Interviewer: The target is a DUF2017 family protein from Rhabdothermincola.

Target sequence: MTGLLLVARPDGNFELLASAIERQFLIGLCRELRELLARGTDDVIVRRLFPPAYPHDAEREAFYQQMVRDELRAKHLAALRTIEQTAKASTLSTDELTQWMTAVNALRLVLGTRLDITEDDWRPDIDEDDPDYGAYLAYDVLSALLARIVQALSAD

Starting minibinder: MTKKEFFKELRRLFEENPDDKEKFIAFLKERHGDELSPEDYPALGYAYLSGNYINLVVQIPIFLSR

Predicted complex (target, then binder):
Amino acid sequence: MTGLLLVARPDGNFELLASAIERQFLIGLCRELRELLARGTDDVIVRRLFPPAYPHDAEREAFYQQMVRDELRAKHLAALRTIEQTAKASTLSTDELTQWMTAVNALRLVLGTRLDITEDDWRPDIDEDDPDYGAYLAYDVLSALLARIVQALSAD
Amino acid sequence: MTKKEFFKELRRLFEENPDDKEKFIAFLKERHGDELSPEDYPALGYAYLSGNYINLVVQIPIFLSR
């Protein structure tokens, strides 16, 4: 709720204020997505990781995706590994935090696809008995963290 | 231009011209024209139109690094 905070340091690095539970939460999500992406990119749940270039021309779009999909997948996998490798660190470099940004957004997009949330969605109140309640909470945590990362990387 | 200056200008562009992907593509060409493949511009253009500023900030570095 109030965790996963970033504080800019004078040396240009960022202090990550997070509990062990919050750090394990991120590790677990990264592992799950990395394993999903290891099986391939055909699952509809990962479709937002591969934005279209030609949404109205199926033949050009298929050719575009064939050209770029493996490279984009590799970028997402590398970013997820960076979170797993640095999730217990107290500080992150700018390069590490940039990889965190990529990975957190990937996790958010996958959860958003699972939950059928668009960038403009009005978020409804969620029943604690809903089978997806935990996924909605995760989506909120990741969205807040992503906003903090973007702000930290954009600040002078 | 620094990375921070680039994203500050991008944020202003996005806030002032949210529906003009061609102005966004021109902005990218001016600053990163030799770093992007020609077919990446339509993809980033649709990300500009369909996403919020934060998603766009994430997507641009991914395409620049490939």

Designer: Every structure and binding outcome here is a computed prediction, and none is measured in an experiment.

Interviewer: How does binding shift, if at all, with D40W and N52H in the binder?

Designer: It is predicted to shift downward. Binder Asp40 hydrogen-bonds to target Tyr64, and Asn52, in a loop, to target Glu119. The variant has no reliable pose, so either replacement could be responsible. The starting design remains the current lead.

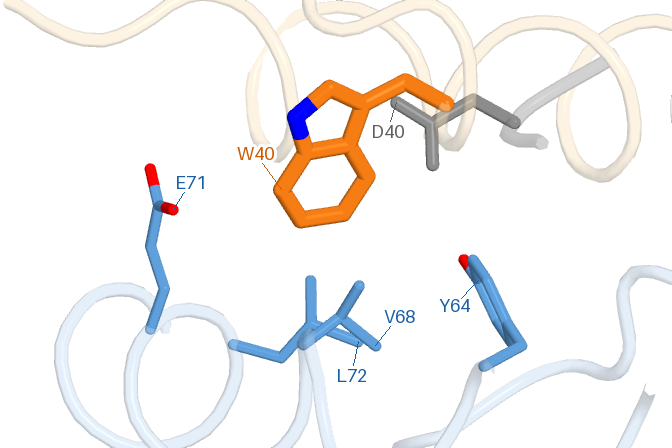
D40W near target Tyr64 and Glu71, with the old side chain gray, the new one orange and target residues blue. Only one of the repeated predictions is pictured each time, with dashes for its possible hydrogen bonds; a bond that most other predictions lack is treated as absent in the text.

Interviewer: After R66E, how well does it bind?

Designer: Less well, by prediction, so the mutation is dropped. The binder's terminal Arg66 rests on target Val68 and forms a salt bridge with target Glu71. Glutamate would put like charges together, which may explain why no dependable pose emerges.

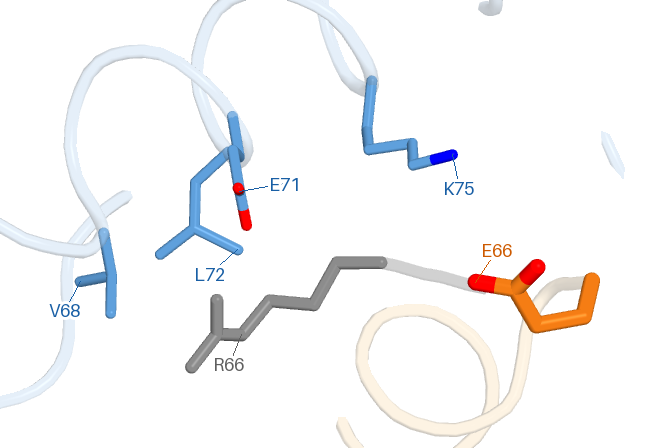
R66E laid onto the earlier pose, near target Val68 and Glu71.

Interviewer: What do A43G and Q59K do to target engagement?

Designer: Engagement is predicted to be much weaker, with no trustworthy pose, and neither is kept. Binder Ala43, in helix 3, sits against target Ala53 and Tyr64, while Gln59, in helix 4, grazes a patch including target Arg48. Glycine could loosen the helix, or lysine could repel that arginine.

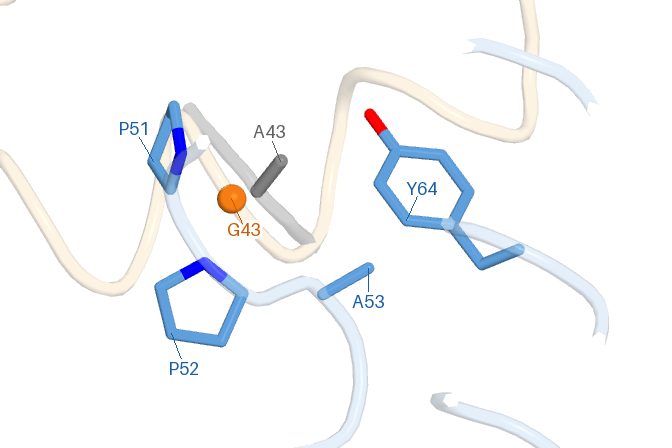
A43G laid onto the earlier pose, near target Ala53 and Tyr64.

Interviewer: With F7G and R66E, does binding go down?

Designer: Yes, the predicted drop is large, and the current lead stands. The pose is again uncertain. Binder Phe7 only brushes target Ser154, yet the pair fares worse than R66E alone, suggesting that helix 1 needs a side chain there.

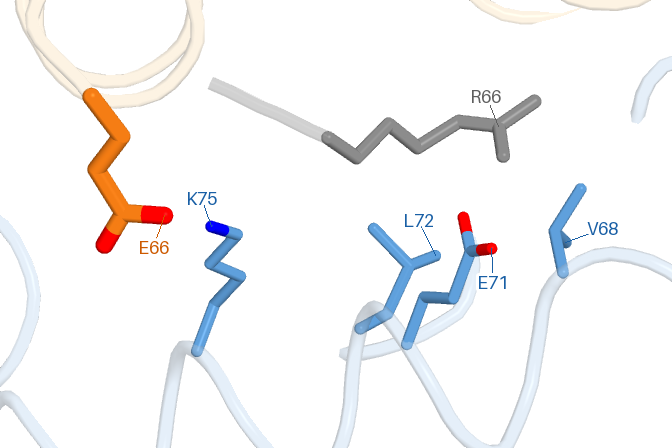
R66E laid onto the earlier pose, beside target Glu71 and Lys75.

Interviewer: Would F7L and P61F hurt the binder's grip?

Designer: No, they are predicted to improve it greatly, and both enter the current lead. Binder Leu7 settles against target Leu153 and Ser154. Where binder Pro61 hardly reached target Met101, Phe61 packs against it and target Thr98. Both add nonpolar contact, and removing proline may also steady helix 4, though this step cannot divide the credit.

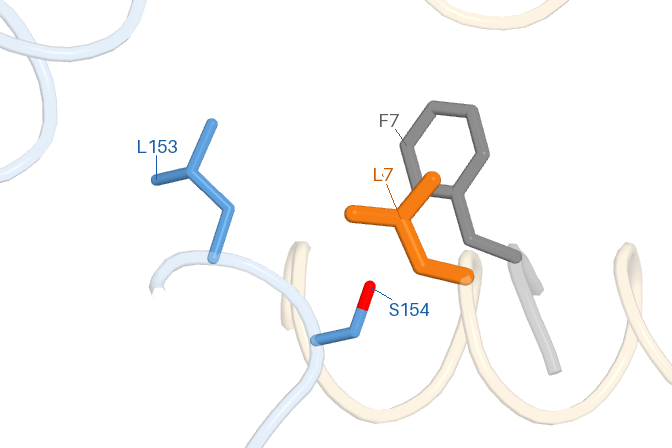
F7L beside target Leu153 and Ser154.

Interviewer: Which way does binding move with A43M and Y53L?

Designer: Sharply downward in the prediction, so both are discarded. Binder Ala43 touches target Ala53, and binder Tyr53 skims target Val150. Methionine may be too long for the alanine's space, but with two mutations and no reliable pose, that is a guess.

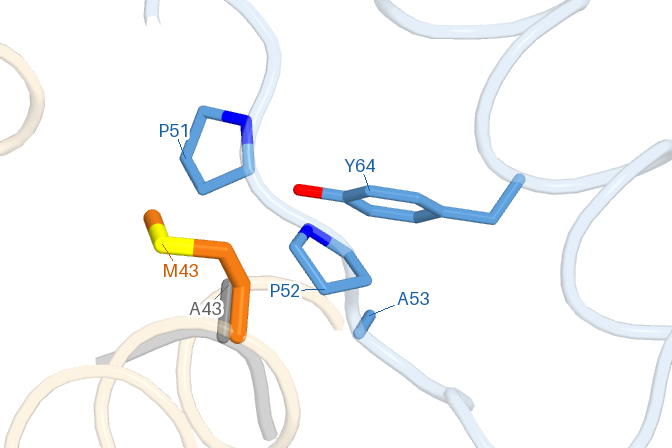
A43M near target Pro51, Pro52, Ala53 and Tyr64.

Interviewer: How well does it bind after K4F and K8F?

Designer: Much less well, the prediction says, and the lysines stay. Binder Lys4 hydrogen-bonds to the backbone of target Ala155, and Lys8 pairs with target Asp156. Phe4 merely leans on target Ser154, and Phe8 finds no lasting contact. Aromatic rings seem poor substitutes for positive charges at this acidic chain end.

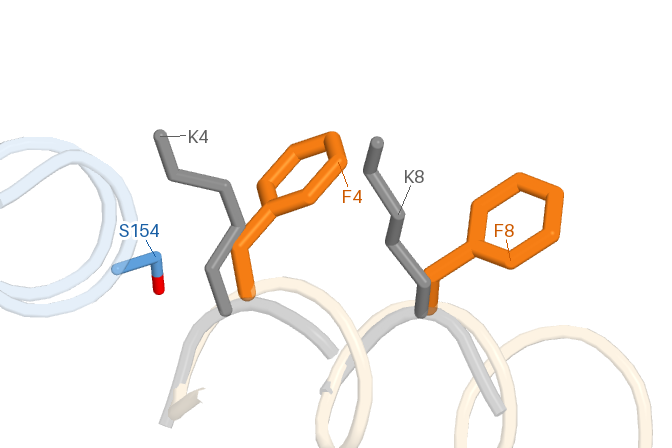
K4F and K8F near target Ser154, with the old binder laid onto the new pose.

Interviewer: What do you predict for engagement with P42S and Y53F?

Designer: Probably little change, so the current lead stays. Binder Pro42 packs against target Ala53 and Tyr54. Serine keeps the alanine contact and hydrogen-bonds to its backbone, perhaps offsetting the lost tyrosine contact. Binder Phe53 gives up what was only a faint touch on target Val150.

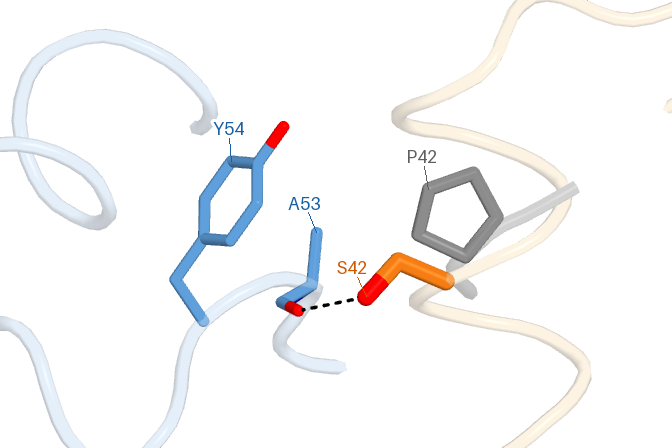
P42S beside target Ala53 and Tyr54.

Interviewer: Does binding fall after R11L and V57Y?

Designer: Yes, it is predicted to fall, and neither is retained. Binder position 11 has no stable target contact with either side chain. Binder Tyr57 keeps valine's packing on target Met101 and adds target Val150, so the contacts don't explain the decline.

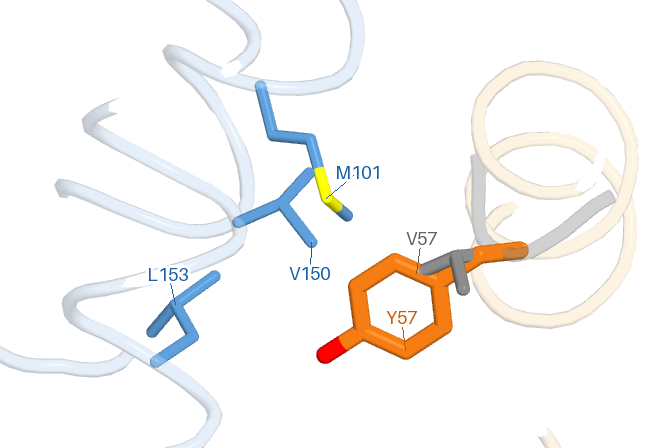
V57Y near target Met101, Val150 and Leu153.

Interviewer: Would K8R and Y46N weaken its hold?

Designer: No, the modelled hold improves, and both join the current lead. Binder Arg8 preserves the salt bridge to target Asp156. Tyr46, in binder helix 3, lay against target Pro52 and Pro55, whereas Asn46 hydrogen-bonds to the backbone of target Pro52 and Ala53. A small amide plausibly suits that loop's available backbone, though the mutations arrive together.

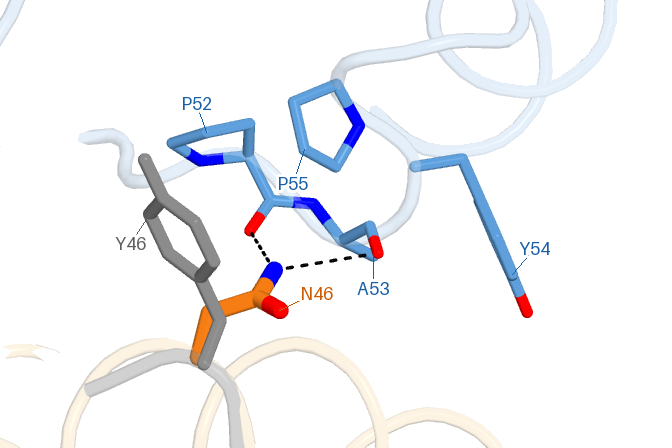
Y46N beside the target loop from Pro52 to Pro55.

Interviewer: Is there any shift with N46W?

Designer: A large predicted shift downward, so Asn46 stays. Tryptophan lies against target Pro55 and His56 but loses both backbone hydrogen bonds. This single mutation suggests that those bonds are worth more here than a broad ring.

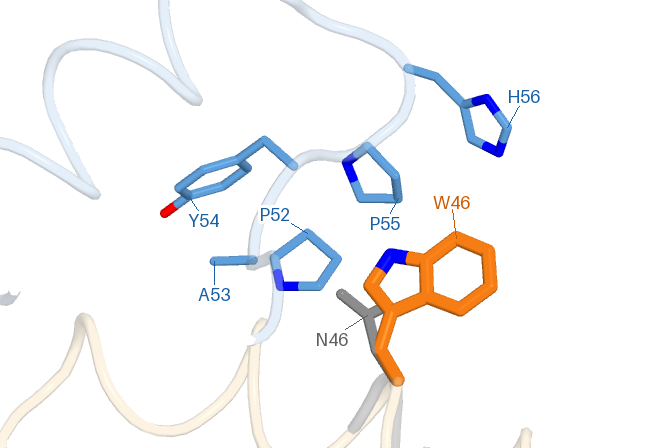
N46W near target Pro52, Ala53, Pro55 and His56.

Interviewer: After A43I and I62V, how is the binding?

Designer: Far poorer as modelled, and both are set aside. Binder Ile43 reaches beyond target Ala53 to Pro51, Pro52 and Tyr64, but binder Asn46 loses its hydrogen bonds, perhaps because the extra bulk displaces it. Shortening binder Ile62 to valine keeps the packing on target Lys75 but loses a backbone hydrogen bond to it and the contact with target Thr102. Either mutation could be costly.

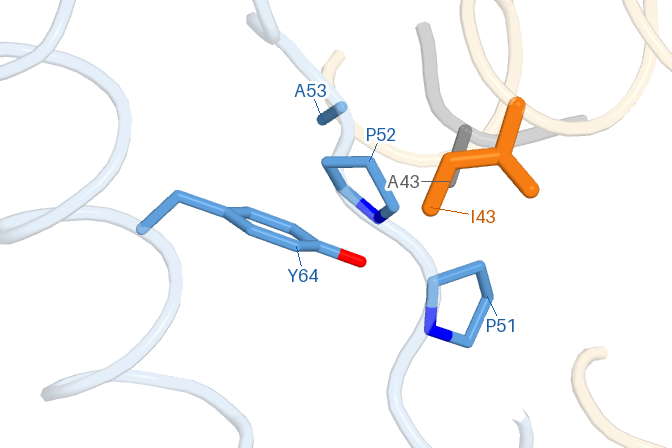
A43I among target Pro51, Pro52, Ala53 and Tyr64.

Interviewer: What is the consequence of V58E for engagement?

Designer: Much weaker predicted engagement, so valine remains. Val58, in binder helix 4, nestles against target Met101 and Asn105. Burying a charge there is probably expensive, and the variant finds no convincing pose.

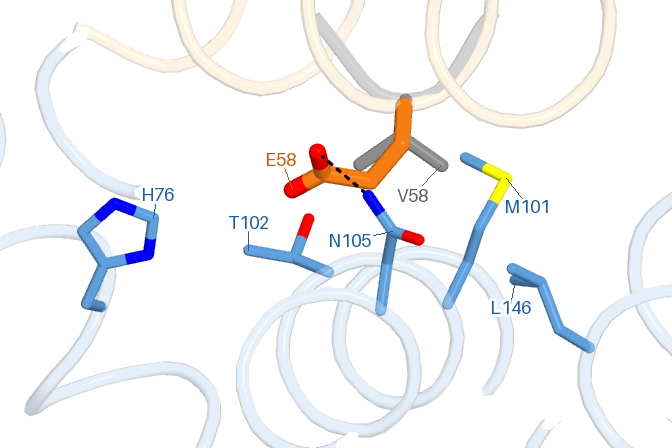
V58E near target Met101, Thr102 and Asn105.

Interviewer: Do Q59H and S65A bring binding down?

Designer: Yes, steeply in the prediction, and neither is carried forward. Binder Gln59 lightly touches target Pro51 and Asn105, while histidine packs on the proline. Binder position 65 only grazes target Lys75 and Gln99, as serine or alanine. These small differences don't account for so large a loss.

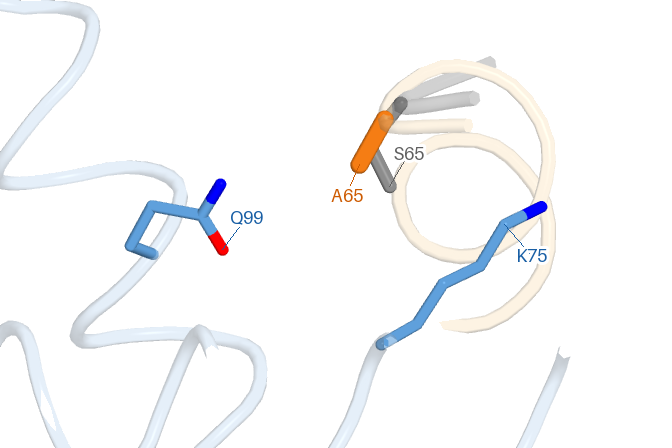
S65A near target Lys75 and Gln99.

Interviewer: Would L7I and R8K loosen the grip?

Designer: No, predicted binding holds about steady, and the current lead is unchanged. Binder Ile7 covers target Leu153 and Ser154 as leucine does, and Lys8 still pairs with target Asp156. That the lysine returns so easily hints that Y46N drove the earlier gain.

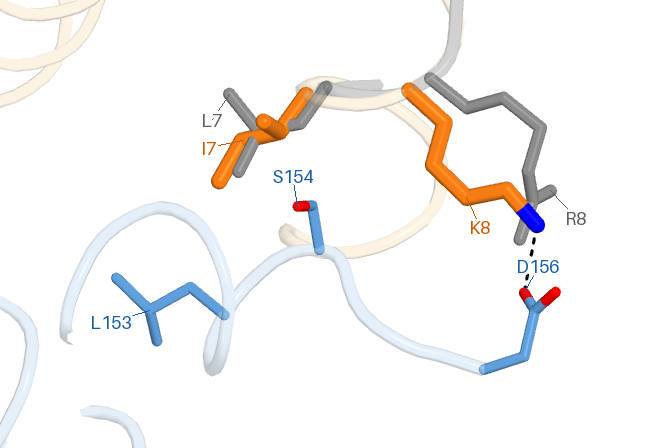
L7I and R8K beside target Leu153, Ser154 and Asp156.

Interviewer: How does binding respond to K4V?

Designer: It is predicted to decline, so Lys4 stays. Valine packs against target Ala155 and Asp156, but the hydrogen bond to the Ala155 backbone disappears. As with phenylalanine earlier, nonpolar contact apparently cannot replace it.

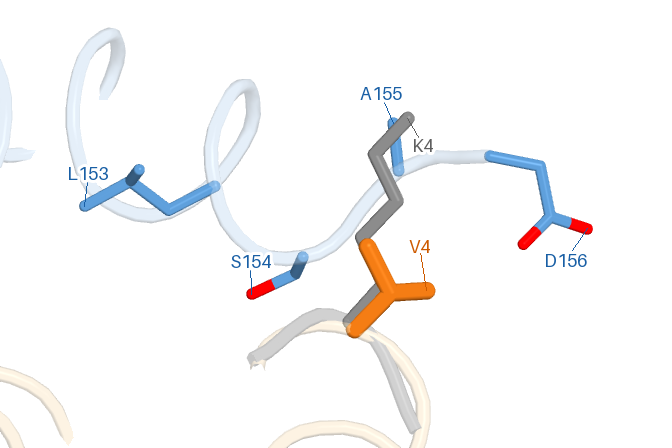
K4V near target Ala155 and Asp156.

Interviewer: How well does it bind after L7F?

Designer: Far less well by prediction, and leucine is kept. Phenylalanine touches target Ser154 but loses Leu153. Binder Lys3 also loses its packing on target Thr94 and Thr98 and its salt bridge with target Asp95, so the ring may unseat helix 1. This reversal supports a real contribution from the earlier F7L.

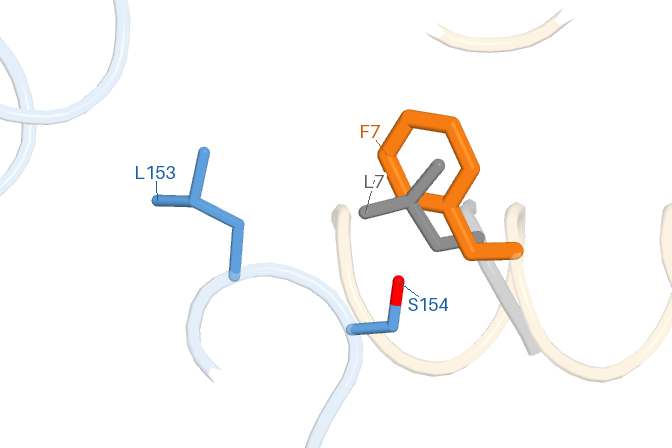
L7F beside target Leu153 and Ser154.

Interviewer: What happens to engagement with I54E?

Designer: It is predicted to be much stronger, and this variant becomes the current lead. Glu54, in binder helix 4, packs on target Leu146, Ala147 and Val150, just as isoleucine did. Elsewhere, binder Tyr53 gains target Val150, Glu39 gains target Tyr64, and Lys3 hydrogen-bonds to target Thr98, while Lys3's salt bridge and Phe61's contact with that threonine go. Glutamate might lay its stem on the nonpolar patch and leave its charge in water, but the contacts don't really explain the gain.

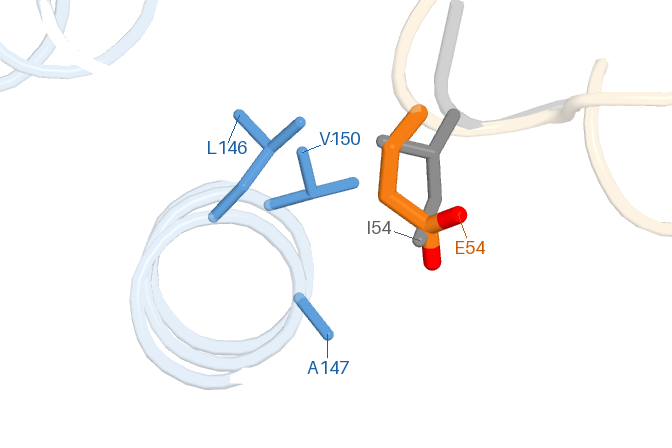
I54E against target Leu146, Ala147 and Val150.

Interviewer: Which design is best overall?

Designer: That one, carrying F7L, K8R, Y46N, I54E and P61F. It is predicted to bind far better than the start, with a confidently modelled interface.

Its sequence: MTKKEFLRELRRLFEENPDDKEKFIAFLKERHGDELSPEDYPALGNAYLSGNYENLVVQIFIFLSR

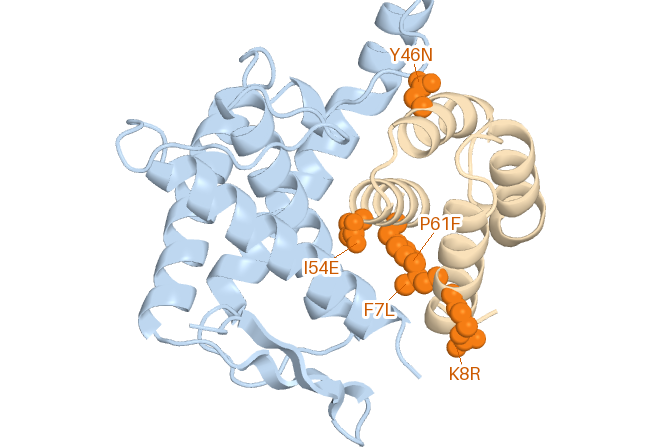
The final complex, with the target pale blue, the binder pale orange and side chains that differ from the start as orange spheres.

Interviewer: So what does this target want from a binder?

Designer: The predictions favor a largely nonpolar helix 4, with binder Val57, Val58 and Phe61 on target Met101, and Ile62 on target Lys75 and Thr102. Binder Asn55 adds a hydrogen bond to target Asn105. Glutamate is favored at binder position 54 but disfavored at 58.

In helix 1, they favor leucine or isoleucine at position 7, against target Leu153, and lysine at 4, bonding to the target's Ala155 backbone. Lysine and arginine both seem acceptable at 8, although the salt bridge to target Asp156 is absent from the final model. In helix 3, they favor asparagine at 46 for the backbone of target Pro52 and Ala53, and probably alanine at 43, since every replacement there fares badly, though always alongside another mutation.

They argue against large rings at binder positions 7 and 46, an acid at 66 facing target Glu71, and trading the hydrogen bonds at 4 and 46 for nonpolar packing.